Designing a minibinder against an HPt domain-containing protein

Our target was an HPt domain-containing protein from a Bacteroidota bacterium.

Target sequence: MNCKEAKSTNNMKGKLYDLSQVKMFLGNDKQQLGNMISIFVSETPLMIQALNDNMQSYNLDEVRFYAHKLKSSIDLFQINGLQQDIRSLEKLAGEKNNVATIQQYVSDITNTLEVVIEEIRKEA

Starting binder: MDVVDEVKEMIRSGEIKNPGDLEYYLNYLKRKKTLEELKQDYIALIKEILSSEEDLGDYLEVVMKKYYEVVAEMQ

In silico complex, binder last:
Amino acid sequence: MNCKEAKSTNNMKGKLYDLSQVKMFLGNDKQQLGNMISIFVSETPLMIQALNDNMQSYNLDEVRFYAHKLKSSIDLFQINGLQQDIRSLEKLAGEKNNVATIQQYVSDITNTLEVVIEEIRKEA
Amino acid sequence: MDVVDEVKEMIRSGEIKNPGDLEYYLNYLKRKKTLEELKQDYIALIKEILSSEEDLGDYLEVVMKKYYEVVAEMQ
Repeated sequence: MNCKEAKSTNNMKGKLYDLSQVKMFLGNDKQQLGNMISIFVSETPLMIQALNDNMQSYNLDEVRFYAHKLKSSIDLFQINGLQQDIRSLEKLAGEKNNVATIQQYVSDITNTLEVVIEEIRKEA
Repeated sequence: MDVVDEVKEMIRSGEIKNPGDLEYYLNYLKRKKTLEELKQDYIALIKEILSSEEDLGDYLEVVMKKYYEVVAEMQ
């Protein structure tokens, strides 16, 4: 805990995502930006459910599959808290070792994604 | 047949095996279509990549790049 450091650098809570890359690719086309956000908001909860269901069933190949799929959305929206975590999850699920660690990654990633979904919905 | 269906079939058949193969096909489409048609095709591909139950994520960067190029040319 670094209250003094947080106070000096805590101007605002930073967003967990950054739309700059999407906006650059779309050339400031607001309709298509809204479309991309809509896809993320509608599809990501399904991937979260799939991650959780497959983790509970120890279907680690499917955990790896959905981690790989989520990587695209995480990179597209620059979800900086998750870019490395999702890659670690994908790798570990493919190795099929450290099930407790895999579960922790799934939990942390899905919890963060739920927050991102709610925040990015406001941008549409 | 729309471009999304065609790309997915080419991936299933092994004609497209990596993002470079897809880029080659998308460059071919640029010779055949108007900028507006390309814009719609590329956005449909992006939507499919993000929503498909198939693992298409490796193709996203190439399609986004091509989409941006079309939008920039239309400006």

Every structure and outcome here was predicted by computer, not measured.

1. We began with Y68F, removing a hydroxyl in the binder's fourth helix. The starting design had no reliable pose, so we could not say what Y68 touched. Predicted affinity for the target was lower than at the start, and the swap was dropped. The variant could not be placed reliably either, leaving no contacts to explain the result.

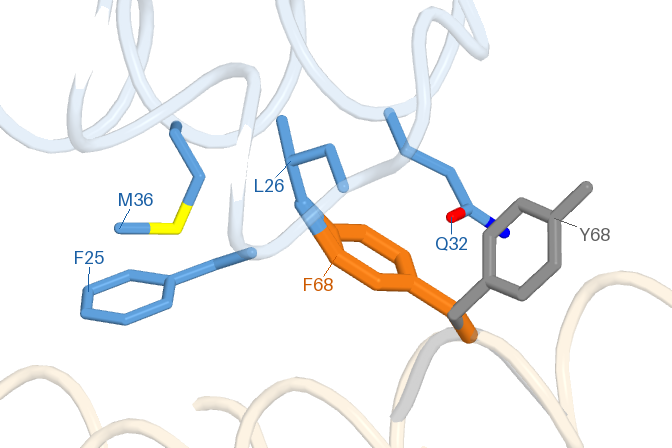
Y68F, with the old binder laid onto the new pose, showing the old side chain in gray, the new in orange, and target F25, L26, Q32 and M36 in blue. These views use one predicted model apiece and draw its polar contacts as dashes; the description keeps to bonds found in a majority of the models.

2. G57A added a methyl group in the fourth helix, where the glycine's contacts were likewise unknown. The predicted change in binding was an increase, making this the best design so far. The binder now had a defined pose, with A57 against target H68 and K69. Alanine probably steadied the helix while offering a small packing surface.

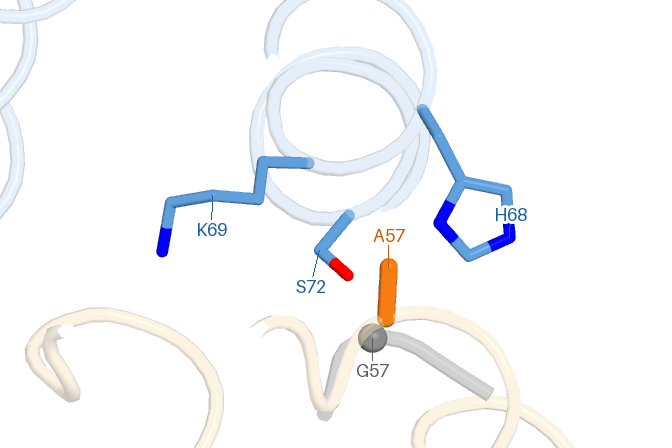
G57A beside target H68, K69 and S72.

3. S52E changed a binder loop serine that made a backbone hydrogen bond to target K69. The modelled grip loosened sharply, and serine stayed. No dependable pose remained, so we could only guess that the loop accommodated a longer, charged side chain poorly.

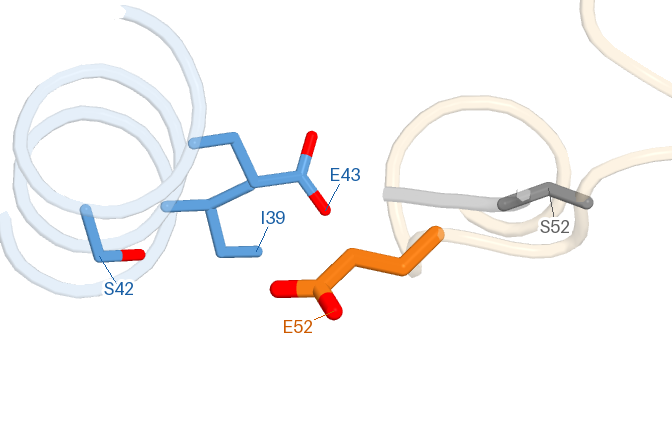
S52E with target I39, S42 and E43.

4. L50Q replaced a leucine in the binder's third helix that rested against target S72 and L76. Against the best design so far, predicted affinity was far lower, so leucine stayed. The variant had no convincing pose. Burying a polar amide in place of a hydrocarbon was probably costly.

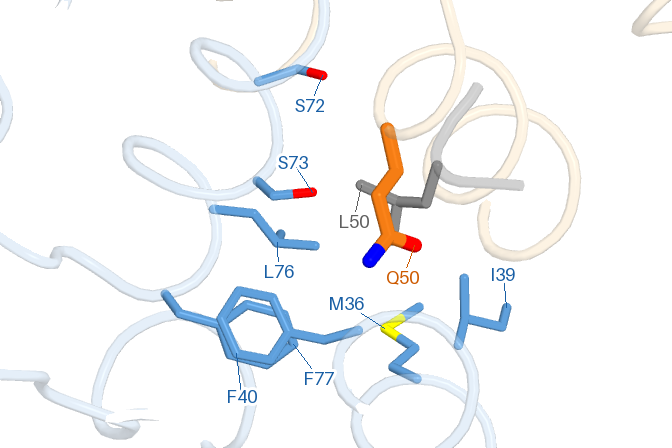
L50Q among target M36, I39, S72, S73 and L76.

5. I46M altered a third-helix isoleucine that touched target M36. Computed binding decreased, and the swap was set aside. Methionine reached both F25 and M36 on the target, while binder Q40 gained a hydrogen bond to target Q32 and binder Y68 met target M24. These gains did not explain the decline, though methionine's flexibility may have carried a cost.

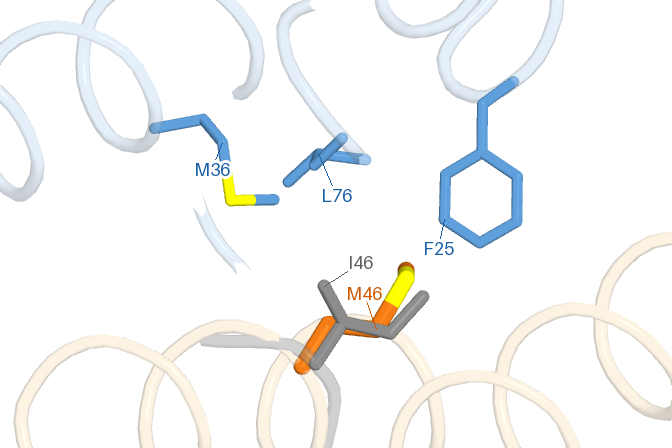
I46M with target F25, M36 and L76.

6. L60F put an aromatic ring in the fourth helix, where leucine touched target S72. The predicted grip tightened, and the swap joined G57A. F60 lay against target S72, D75 and L76, and binder L50 gained target M36 and S73, although binder Y68 lost target F25. The broader side chain seemed to fill this patch better.

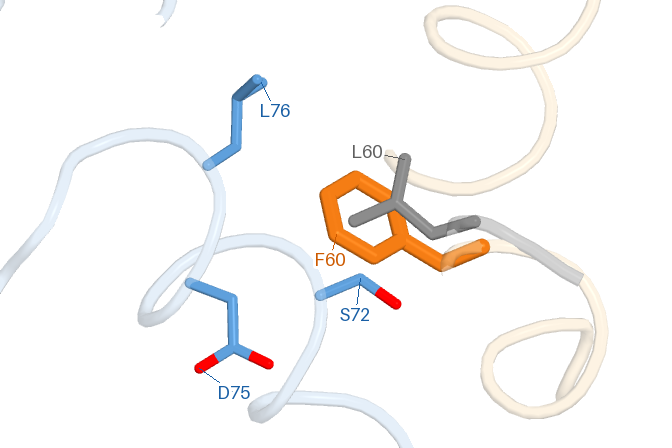
L60F beside target S72, D75 and L76.

7. I46L moved the branch point of a third-helix side chain that by now touched target F25 and M36. Predicted affinity was similar to that of the best design so far, and isoleucine stayed. Leucine only grazed those residues, and binder I43 lost target F25. A branched hydrophobe of the same size was apparently tolerated despite lighter contact.

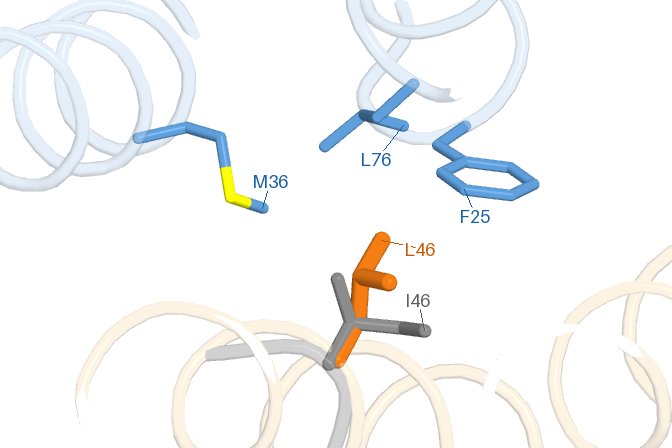
I46L with target F25, M36 and L76.

8. I43F enlarged a third-helix residue lying against target F25 and L26. The calculation gave a decrease in binding, so the swap was dropped. The ring kept target L26 but traded F25 for Q32, N35 and M36. Despite gains elsewhere, including a salt bridge from binder K39 to target D29, binder I46 lost target F25 and binder K47 lost target Q32 and M36. The ring may have crowded its neighbours.

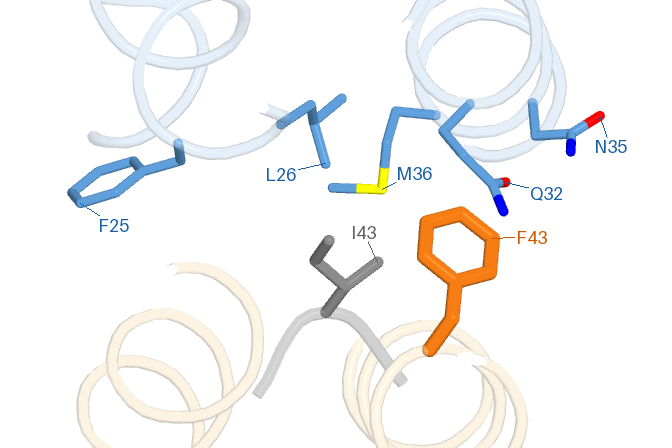
I43F among target F25, L26, Q32, N35 and M36.

9. L50Y replaced the third-helix leucine now nestled among target M36, I39, S72, S73 and L76. The modelled hold became much looser, and leucine remained. The variant could not be placed with confidence. Tyrosine was plausibly too bulky, and its tip too polar, for this site.

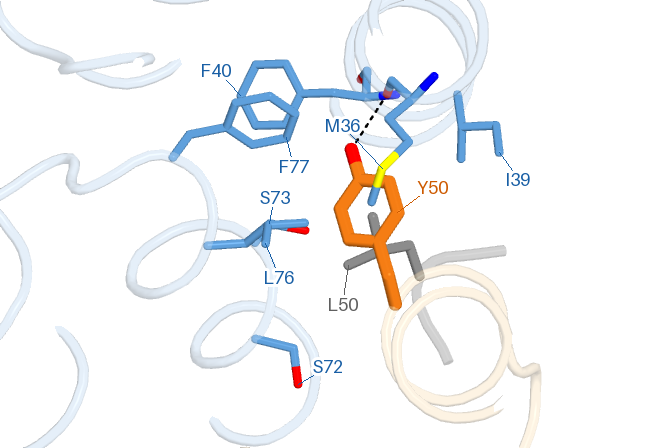
L50Y with target M36, I39, S72, S73 and L76.

10. D58E lengthened a fourth-helix aspartate that hydrogen-bonded to target H68. Expected affinity fell far below that of the best design so far, so aspartate stayed. Glutamate lost the bond and merely brushed the histidine. With the charge unchanged, the placement of the carboxylate was probably what mattered.

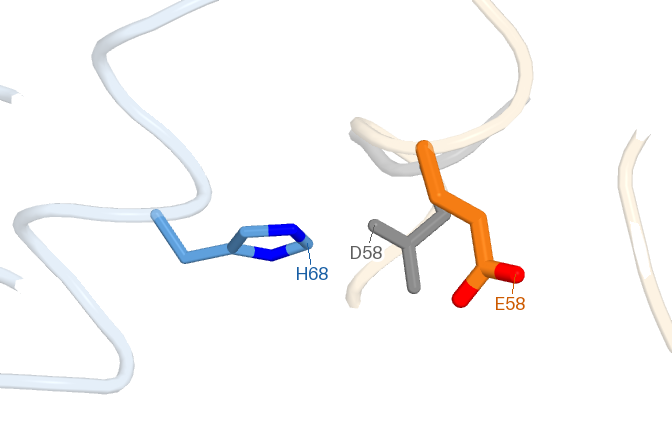
D58E beside target H68.

11. K39R changed a third-helix lysine that had no lasting contact with the target. Predicted binding increased, and the swap was carried forward with G57A and L60F. Arginine made a hydrogen bond to the backbone of target L26. Its longer reach and additional donor groups likely allowed a bond that lysine could not sustain.

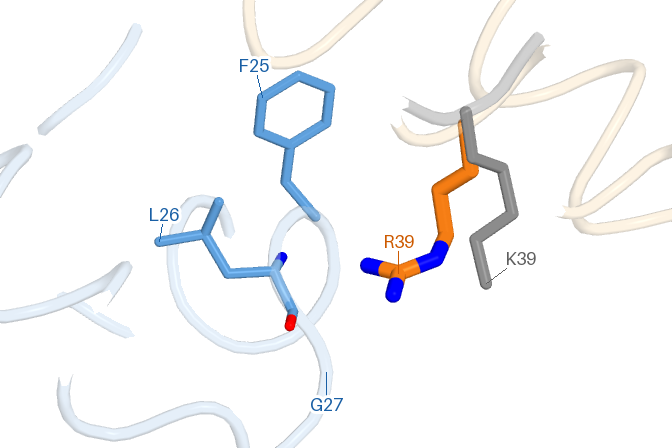
K39R with target F25, L26 and G27.

12. S51N replaced a third-helix serine resting against target E43. The computed grip loosened, and serine was kept. Asparagine touched both E43 and I39 on the target, but binder L50 lost I39. The larger polar residue may have displaced a more useful hydrophobic contact.

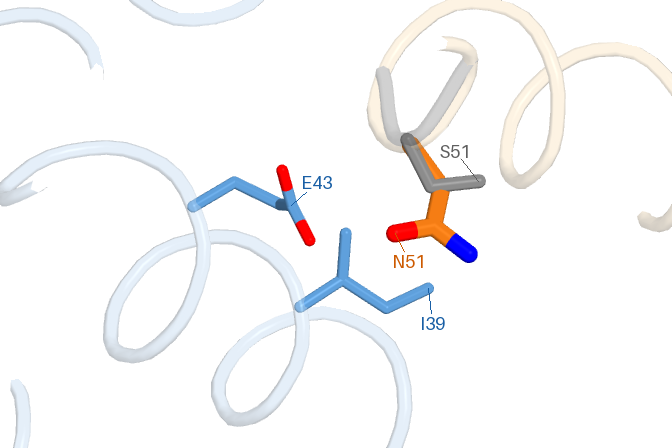
S51N beside target I39 and E43.

13. S52H put a ring at the loop position whose backbone bonded to target K69. Predicted affinity was much lower than for the best design so far, and the swap was discarded. Histidine kept the bond and leaned on target M47 and K69, and binder R39 and Y68 both gained target F25. However, binder K47, L50 and S51 lost target N35, I39 and E43, respectively. Taken with S52E, this suggested that a large residue here unsettled the adjoining helix.

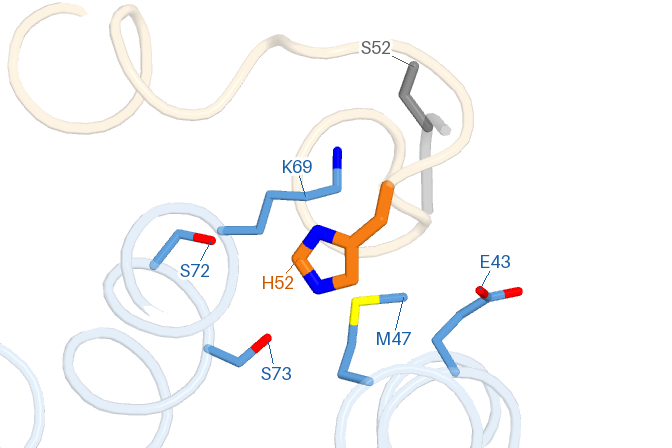
S52H with target E43, M47, K69, S72 and S73.

14. L50Y came up again, now in the binder carrying R39, where leucine touched target M36, I39, S72 and S73. Modelled binding decreased greatly, so leucine stayed. This time there was a pose: tyrosine contacted target I39, F40, S72, S73, L76 and F77, with a hydrogen bond to S73. Meanwhile binder I46 lost target M36, and binder K47 lost its bonds to target Q32 and N35. Fitting the ring apparently cost contacts along the third helix.

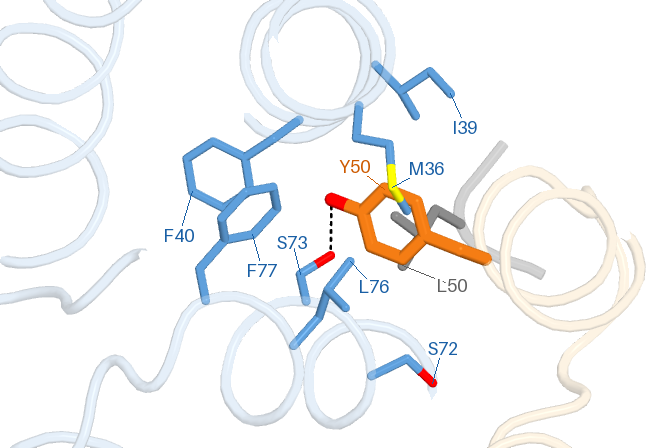
L50Y among target I39, F40, S72, S73, L76 and F77.

15. L50K placed a positive charge at that same position, amid target M36, I39, S72 and S73. The predicted grip slackened severely, and the swap was dropped. No trustworthy pose emerged, probably because taking a charge out of water into this largely nonpolar site was too costly.

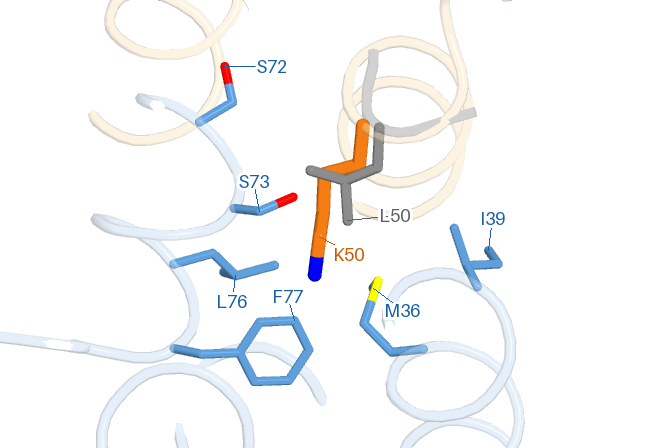
L50K, with the variant laid onto the earlier design's pose, beside target M36, I39, S72, S73 and L76.

16. Y67M replaced a fourth-helix tyrosine that lay against target F25 and hydrogen-bonded to the backbone of target M24 and F25. Predicted affinity was far higher than for the best design so far, and the swap was kept. Methionine still touched F25, without those bonds. Binder R39 gained a bond to the target's F25 backbone, and binder I46 and Y68 reached target L76 and Q21, respectively. Binder K47, L50 and E54 lost their respective contacts with target Q32, M36 and K69. The slimmer side chain may have let its neighbours settle better, though this exchange hardly explained so large a gain.

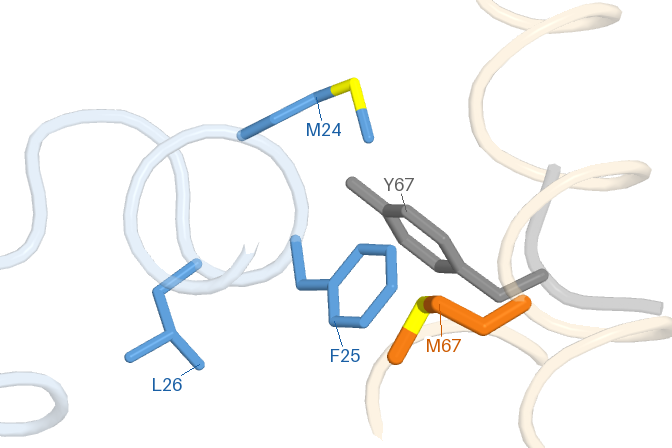
Y67M beside target M24, F25 and L26.

The best design overall carried K39R, G57A, L60F and Y67M. It had a confidently modelled interface and was predicted to bind far better than the start.

Final binder: MDVVDEVKEMIRSGEIKNPGDLEYYLNYLKRKKTLEELRQDYIALIKEILSSEEDLADYFEVVMKKMYEVVAEMQ

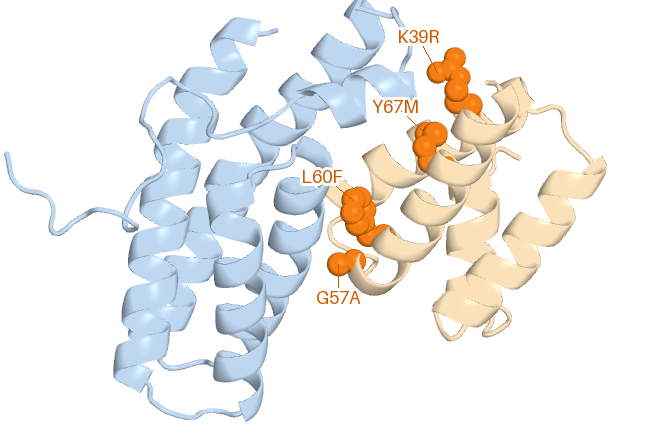
The whole final complex, with the target pale blue, the binder pale orange, and the side chains changed by K39R, G57A, L60F and Y67M as orange spheres.

So what did this target want? The predictions favored a hydrophobic face across the binder's third and fourth helices. Binder I43, I46, L50 and F60 covered target F25, L26, M36, I39, S72 and L76, while binder M64, M67, Y68 and V71 gathered around target F25. The preferred binder side chains were isoleucine at 43, a branched hydrophobe at 46, leucine at 50, alanine over glycine at 57, phenylalanine at 60 and methionine over tyrosine at 67.

Around that face, the predictions favored well-placed polar groups on the binder: arginine at 39 to reach the target backbone, aspartate at 58 for target H68, and small serines at 51 and 52. They argued against polar, charged or bulky replacements for L50, larger residues at 43, 51 and 52, and a longer acid at 58. A side chain that added contacts of its own often fared worse when its neighbours lost theirs.